Substitutions in a minibinder against a Falsibacillus GTP cyclohydrolase

The target, GTP cyclohydrolase from Falsibacillus (possibly one domain of it): MLIVDLDFKHPNQEMEQIHEQHLKFLKKYYENKTFMTSGPKLSANGGIIVAGNISRARLEEILKEDPYYQNGFMEFRIIEFSSTLVSSDIGVFFQEEIV

The starting 94-residue minibinder: HRRERIVRQIEEFIEVFRHIKKAKDESFKKMSALEAVAQVMLFFELNGLESELLREVEELYERIIKVRDPEELKRLMERVEEVFEEILEEIRSQ

Backbone model:
């Protein structure tokens, strides 16, 4: 499992010019099930993406496709972990080629 | 089962949005609000959800992008929360 910790940098008017492109990027990777869930951090300084069935290296390539990253509005770091304990409510996400 | 999941997700969007409204840094508040609204729009598309209120969400999204006045941003965000709550009620009644 991979967790992406996103930090927004220097948000400004240029971000409004690329917001639709950012949304198209997100849609692409939700539709192909690369992204499992995401949302803003409650500190209001970035977001989290959870990704599965993908290598760390491939996820880095994908995140660099984000127009926010390409224009310097976002940085990210990837946390890799092994899901060894799973609650019954979300176990379907941790089966091998689920989704 | 799927409807209950959708309801809980919209409840979560509303709770997150309320936290974002409390942010002190106006630039981060605006960016986080844009991201949160965009995620709701995407959530509806990915789950095949339809609502007349989604059109208003899209209009608010465009207005928030262009806003520069913190007081206007505050008003826009209050409208977003209100619209999200109306959407939640609409789905609960289905």
């Amino acid at each position: 499992m991979l967790i992406v910790d996103l930090d927004f940098k220097h948000p400004n008017q240029e971000m409004e010019q690329i917001h639709e492109q950012h949304l198209k990027f997100l849609k692409k990777y939700y539709e192909n099930k690369t992204f499992m869930t995401s949302g803003p951090k409650l500190s209001a300084n970035g977001g989290i993406i959870v990704a599965g069935n993908i290598s760390r290296a491939r996820l880095e390539e994908i995140l660099k496709e984000d127009p926010y990253y390409q224009n310097g509005f976002m940085e990210f770091r990837i946390i890799e972990f092994s899901s060894t304990l799973v609650s019954s409510d979300i176990g379907v996400f941790f089966q091998e080629e689920i989704v | 089962h799927r409807r209950e999941r959708i309801v809980r997700q919209i409840e979560e969007f509303i709770e997150v949005f309320r936290h974002i409204k409390k942010a002190k840094d106006e630039s981060f508040k605006k960016m986080s609000a844009l991201e949160a609204v965009a995620q709701v729009m995407l959530f509806f598309e990915l789950n095949g959800l339809e609502s007349e209120l989604l059109r208003e969400v899209e209009e608010l999204y465009e207005r928030i992008i262009k806003v520069r006045d913190p007081e206007e941003l505050k008003r826009l965000m209050e409208r977003v929360e209100e619209v999200f709550e109306e959407i939640l009620e609409e789905i609960r009644s289905q």

The site combined a helical face of the target, including E16, H19, H22, L26, K27 and Y30, with its strand residue F8 and loop residues such as P11, P40, L42, A44 and N45. The binder laid its second helix across this surface, flanked by its first and third. All structures and effects were computed rather than measured, each effect coming from a comparison of predicted interfaces. Every mutant was made from, and judged against, the best design so far, called the parent sequence.

The mutant R5->Q, E35->Q and I65->E scored below the starting design. Binder E35, in the second helix, had touched target F8 and hydrogen-bonded to target H22, while binder I65 lay against target E16 and binder R5 had no steady partner. The mutant could not be placed reliably. Removing the charge at 35 or setting an acid beside target E16 could each have contributed.

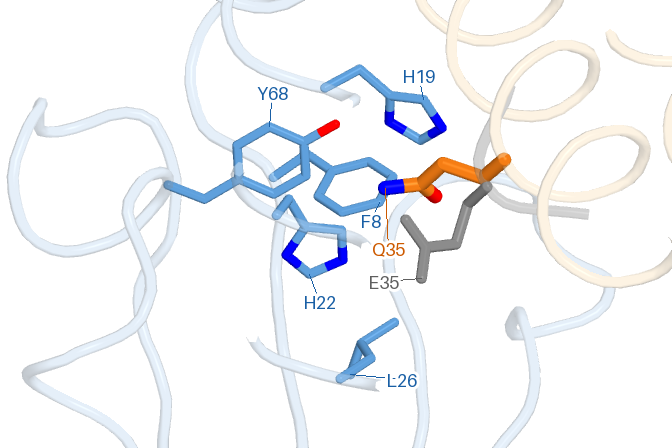
Binder E35->Q near target F8, H19, H22 and Y68, with the old side chain gray, the new one orange and target residues blue. The close-ups each come from a single predicted structure, whose polar contacts are dashed; the description keeps to bonds found in a majority of the models.

V16->A with E45->T made no appreciable difference. In the first helix, alanine only grazed target P40 and L42, where valine had packed. Threonine still touched target K27 but gave up the salt bridge, and binder M31 reached target Y68. Neither original side chain seemed indispensable, though both stayed.

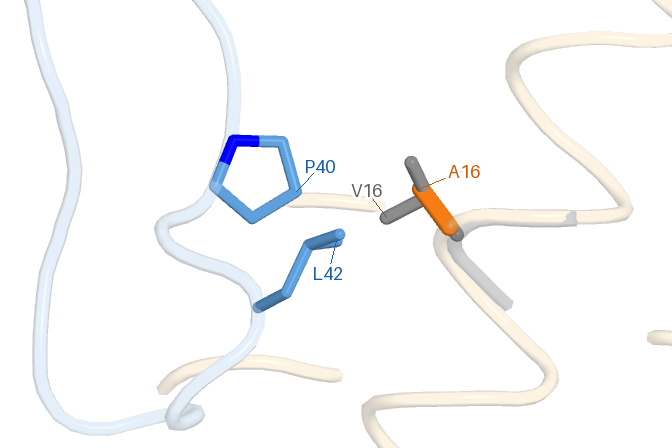
Binder V16->A beside target P40 and L42.

E15->K alone scored level with the parent sequence and was not kept. Neither side chain at this first-helix position engaged the target steadily, which probably explained why a charge reversal was tolerated despite some reshuffled contacts elsewhere.

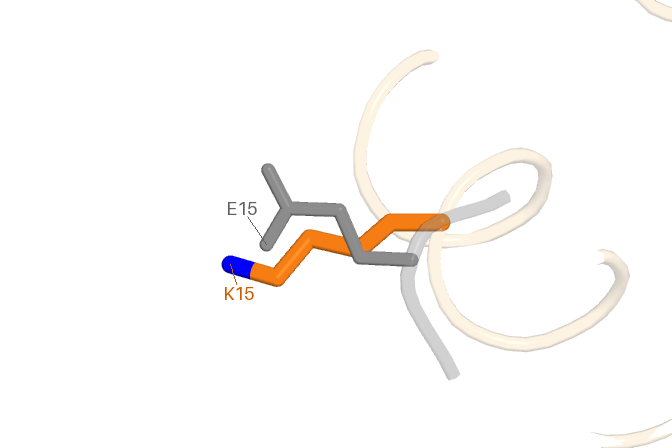
Binder E15->K, with no target residue near enough to draw.

The predicted effect of I65->K with R68->K was neutral, leaving the parent sequence in place. Binder K65, in the third helix, merely brushed target E16, Q17 and E20, and loop position 68 let go of target Q13. A new salt bridge from binder K30 to target E16 may have offset lost packing against target P40, L26 and Y30.

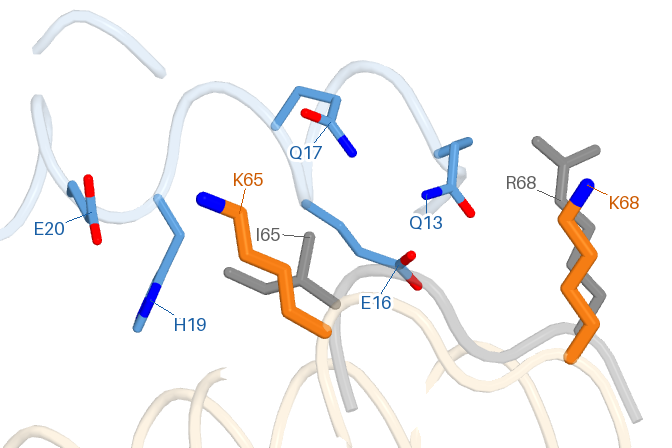
Binder I65->K and R68->K near target Q13, E16, Q17 and E20.

Combining H1->S, V16->A and I65->K outperformed the parent sequence in silico, and all three were carried forward. The binder shifted, and its K65 now lay against target Q17 and formed a salt bridge with target E20, while its K30 paired with target E16. Lysines suit this acidic patch. Binder S1 had no steady contact and A16 very little. Since the substitutions at 16 and 65 had each appeared in a neutral mutant, no single change could take the credit.

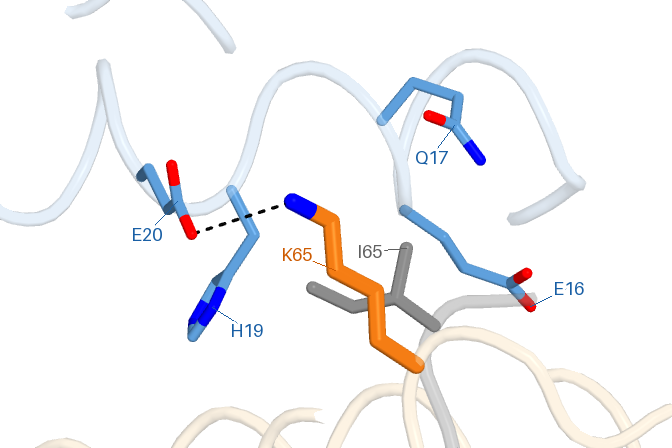
Binder I65->K near target E16, Q17, H19 and E20.

A16->P with E35->D scored far below the new parent sequence, and no dependable binding arrangement emerged. Proline can disrupt a helix, while aspartate, one carbon shorter than glutamate, might not sustain the hydrogen bond that binder E35 now made to target H19.

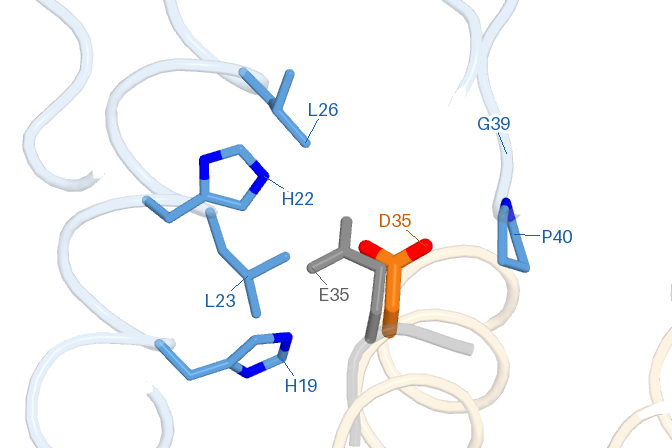
Binder E35->D near target H19, H22, G39 and P40.

For E35->D with E45->V, the predicted effect was strongly negative. The complex was again uncertain, this time without a proline, which cast more suspicion on the shortened acid. However, valine also removed the charge that paired with target K27, and it is a poor helix former.

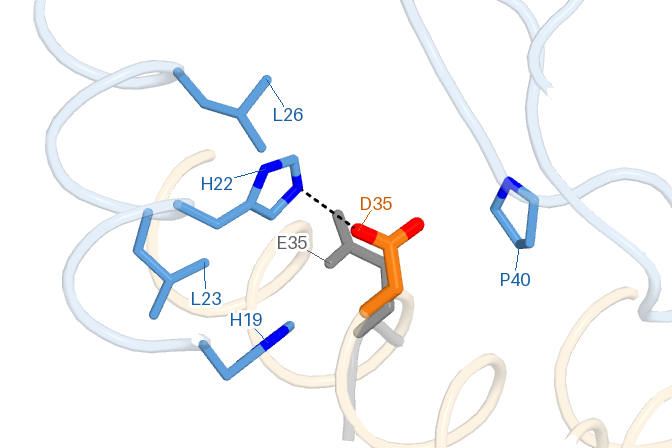
Binder E35->D near target H19, H22, L23 and L26.

S1->Y with L46->Y was expected to hurt. Binder Y46, in the second helix, kept leucine's contact with target Y30 and added a hydrogen bond to the backbone of target K27, while position 1 remained unengaged. Binder L34 and E45 lost their packing on target E16 and K27 respectively, perhaps the price of fitting a larger ring.

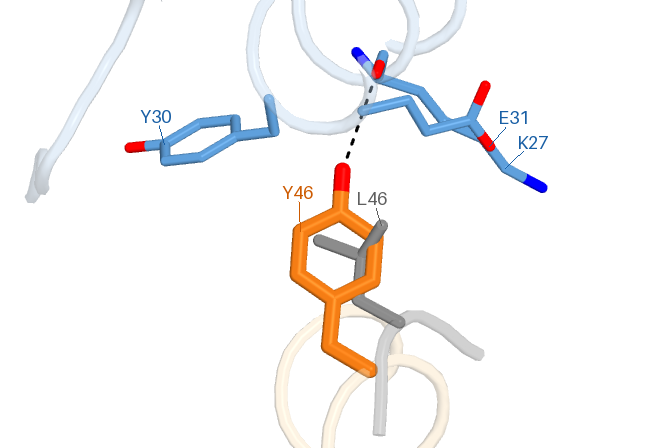
Binder L46->Y beside target K27, Y30 and E31.

The mutant L42->F and E45->I underperformed in silico. Both original binder residues had rested against target K27, with E45 also balancing its charge. Extra bulk or the missing acid might have been responsible, but the modelled placement was too uncertain to tell.

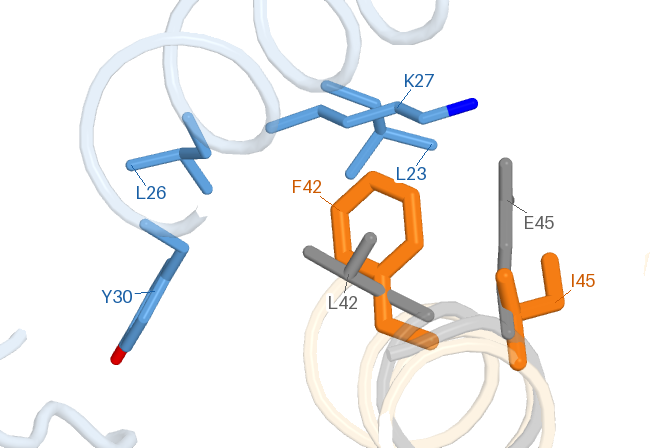
Binder L42->F and E45->I near target L23, L26, K27 and Y30.

S1->H, M31->I and K65->Y together changed little and were set aside. Binder I31 preserved methionine's hydrophobic contacts with target F8, P11 and M15, though not its contact with target H19. Binder Y65 traded the salt bridge to target E20 for packing on target E16, suggesting that the bridge was replaceable. Binder H1 only skimmed target Q95.

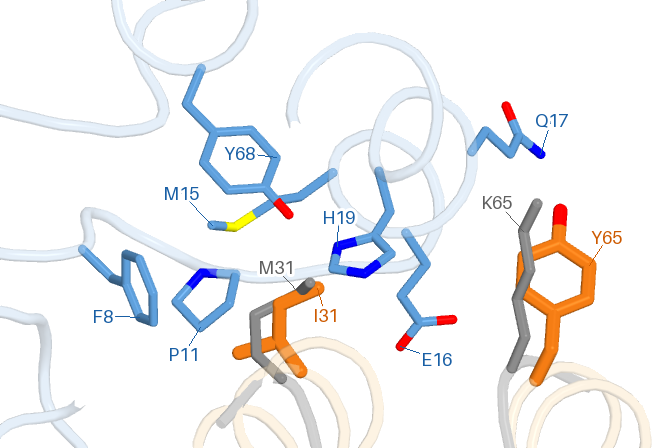
Binder M31->I and K65->Y near target F8, P11, M15, E16 and Q17.

F28->Y with Y61->H had a positive predicted effect and became the parent sequence. In the second helix, binder Y28 kept a ring against target F8, P11 and N45 but left target A44. In the third, the smaller H61 retained a hydrogen bond to target H19 while shedding tyrosine's packing. Binder E35 also gained a hydrogen bond and packing with target Y68, so the benefit may have been partly indirect.

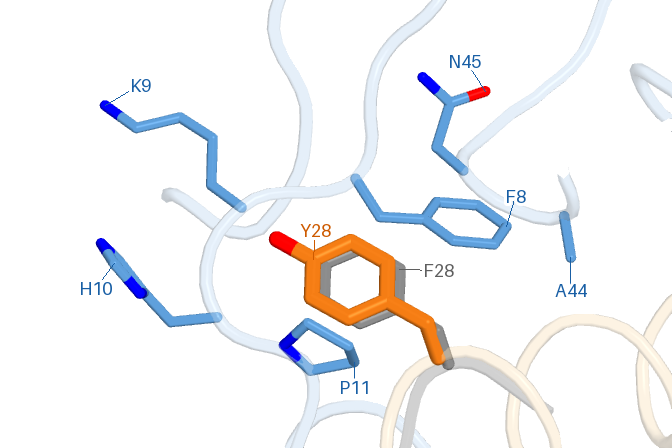
Binder F28->Y among target F8, H10, P11, A44 and N45.

R5->F with L42->M scored above the parent sequence, and both were retained. Flexible methionine reached target L23 as well as K27, whereas position 5 still had no steady partner. Hydrogen bonds appeared from binder Y28 to the target H10 backbone and from binder Q39 to target S38, although some packing on target E16 and K27 was lost elsewhere. Methionine was the likelier contributor, but was not tested alone.

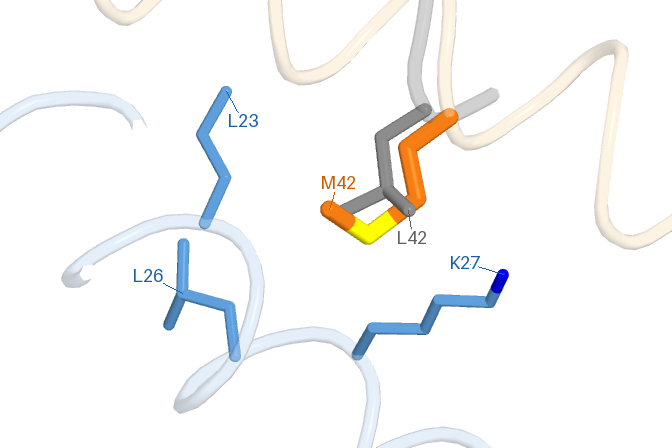
Binder L42->M beside target L23, L26 and K27.

On its own, Y28->V had a negative predicted effect. Valine still touched target P11 and N45, but lost target F8 and the hydrogen bond to the target H10 backbone. Binder Q39 also lost its bond to target S38. The position appeared to need the reach of a larger side chain.

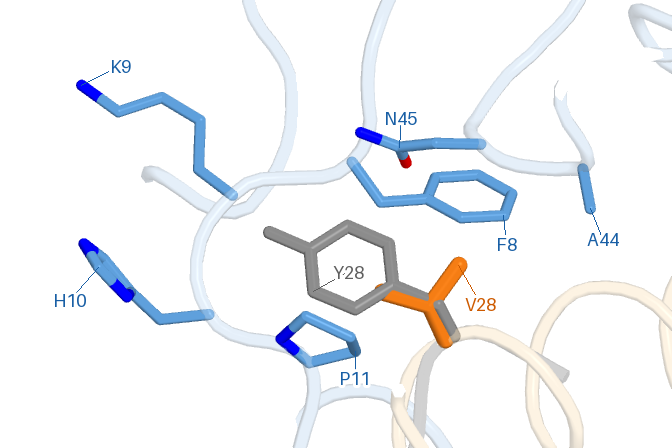
Binder Y28->V among target F8, H10, P11 and N45.

The single substitution A38->G was expected to help and joined the parent sequence. Alanine had pressed against target L23, while glycine scarcely met target H19 and L23. One turn away, binder L34 gained packing on target E16 and H19, plus a hydrogen bond from its backbone to that histidine. Glycine usually costs helix stability, but removing the methyl group may have let the second helix settle closer.

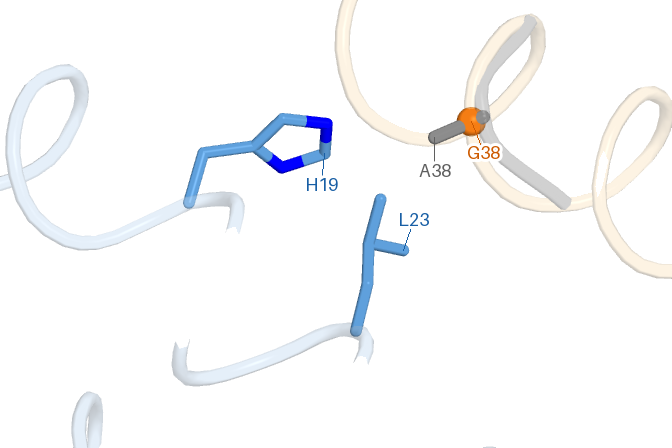
Binder A38->G opposite target H19 and L23.

E35->K underperformed by a wide margin in silico. Glutamate had hydrogen-bonded to target H19, H22 and Y68, whereas lysine kept only the bond to H22 and the packing on target F8. A carboxylate can accept hydrogen bonds from several directions, but lysine's charged amine only donates them, a plausible mismatch for this polar cluster.

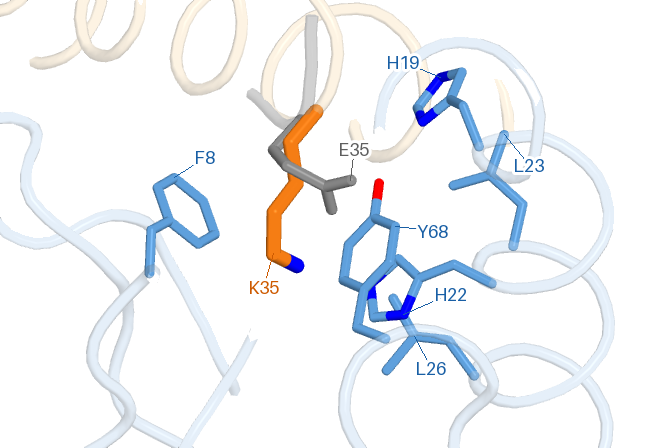
Binder E35->K among target F8, H19, H22 and Y68.

F5->L with E45->D was effectively a tie, so the parent sequence stood. The shorter acid still formed a salt bridge with target K27, whose flexible side chain presumably accommodated it. Binder position 5 stayed out of steady contact.

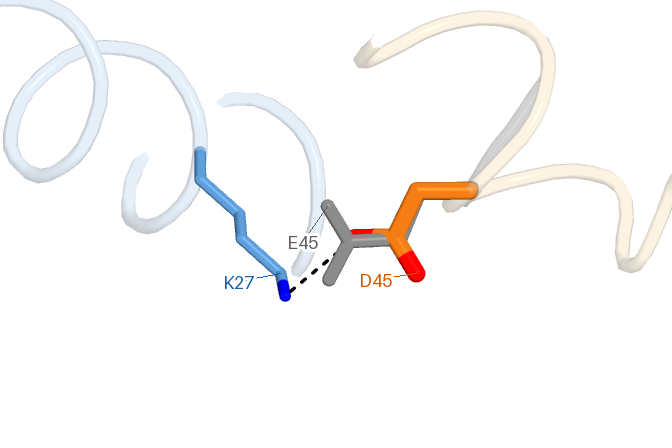
Binder E45->D beside target K27.

L34->M with R68->L scored on a par with the parent sequence and was not adopted. Methionine reproduced leucine's contacts with target E16 and H19, including the backbone hydrogen bond. Binder L68 lost arginine's hydrogen bond to target Q13 and salt bridge to target E16, suggesting that these loop contacts added little.

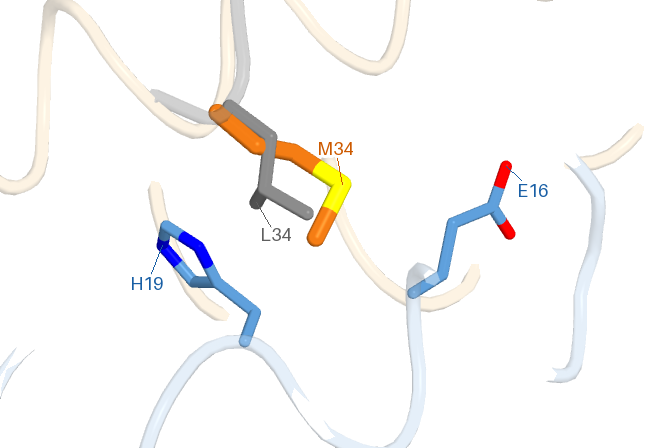
Binder L34->M beside target E16 and H19.

F5->V with G38->H was expected to hurt severely, and the mutant had no trustworthy placement on the target. Position 5 had been outside the interface, so the likelier cause was a histidine ring crowding target H19 and L23, where even alanine had scored below glycine.

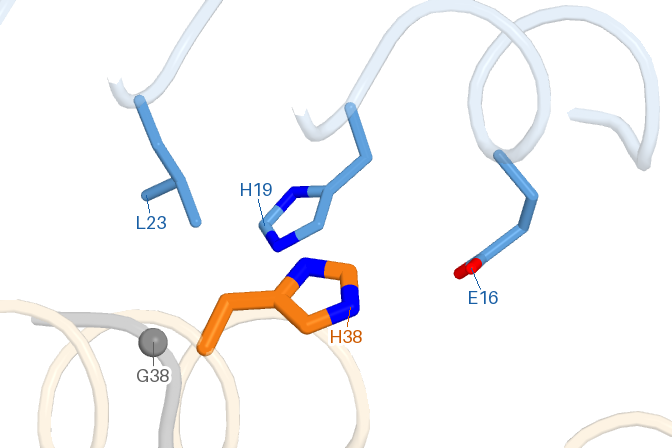
Binder G38->H near target E16, H19 and L23.

S32->D with M42->Y scored far below the parent sequence. Binder S32 had nestled against target A44 and hydrogen-bonded to its backbone, while aspartate bonded to the target G46 backbone instead. Binder Y42 touched target K27 and Y30 but abandoned target L23 and L26, which methionine had covered. Either a charge beside the loop or a rigid ring on the leucine patch could have been costly.

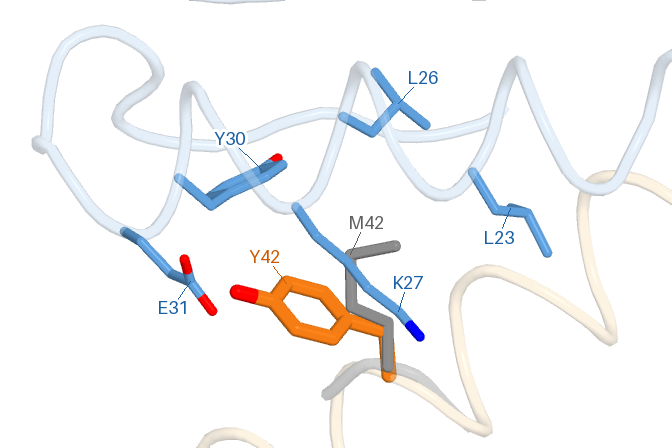
Binder M42->Y near target L23, L26, K27 and Y30.

The best design carried H1->S, R5->F, V16->A, F28->Y, A38->G, L42->M, Y61->H and I65->K. It scored far above the start, and its interface was predicted with confidence.

Its sequence: SRREFIVRQIEEFIEAFRHIKKAKDESYKKMSALEAVGQVMMFFELNGLESELLREVEELHERIKKVRDPEELKRLMERVEEVFEEILEEIRSQ

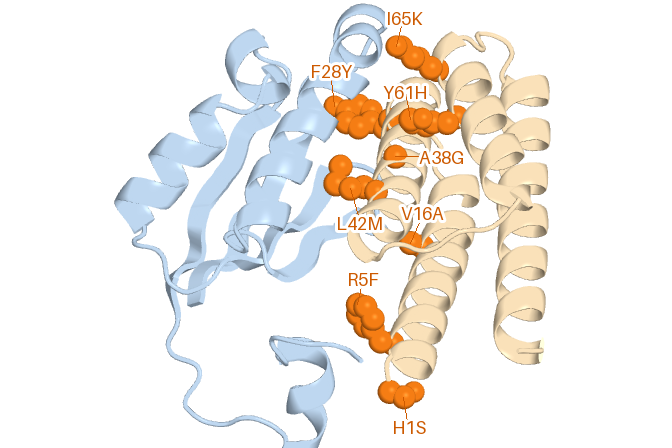
The whole final complex, with the target pale blue, the binder pale orange and side chains that differ from the start as orange spheres.

The predictions favored an interface carried by the binder's second helix. Single substitutions gave the clearest evidence: glutamate at 35 to link target H19, H22 and Y68, a large aromatic residue at 28 against target F8 and P11, and glycine at 38 opposite target H19 and L23. Combined substitutions more tentatively supported methionine at 42 on target L23 and L26, hydrophobic residues at 31 and 34, serine at 32 beside target A44, and histidine at 61 facing target H19. Binder lysines at 30 and 65 complemented target E16 and E20, and an acid at 45 complemented target K27, although 45 and 65 tolerated some alternatives.

The predictions disfavored lysine at 35 and valine at 28, and every mutant that replaced binder E35 scored below its parent sequence. Bulk at 38, aromatic rings at 42 or 46, aspartate at 32 and proline at 16 also looked worth avoiding, though each was seen only alongside another substitution.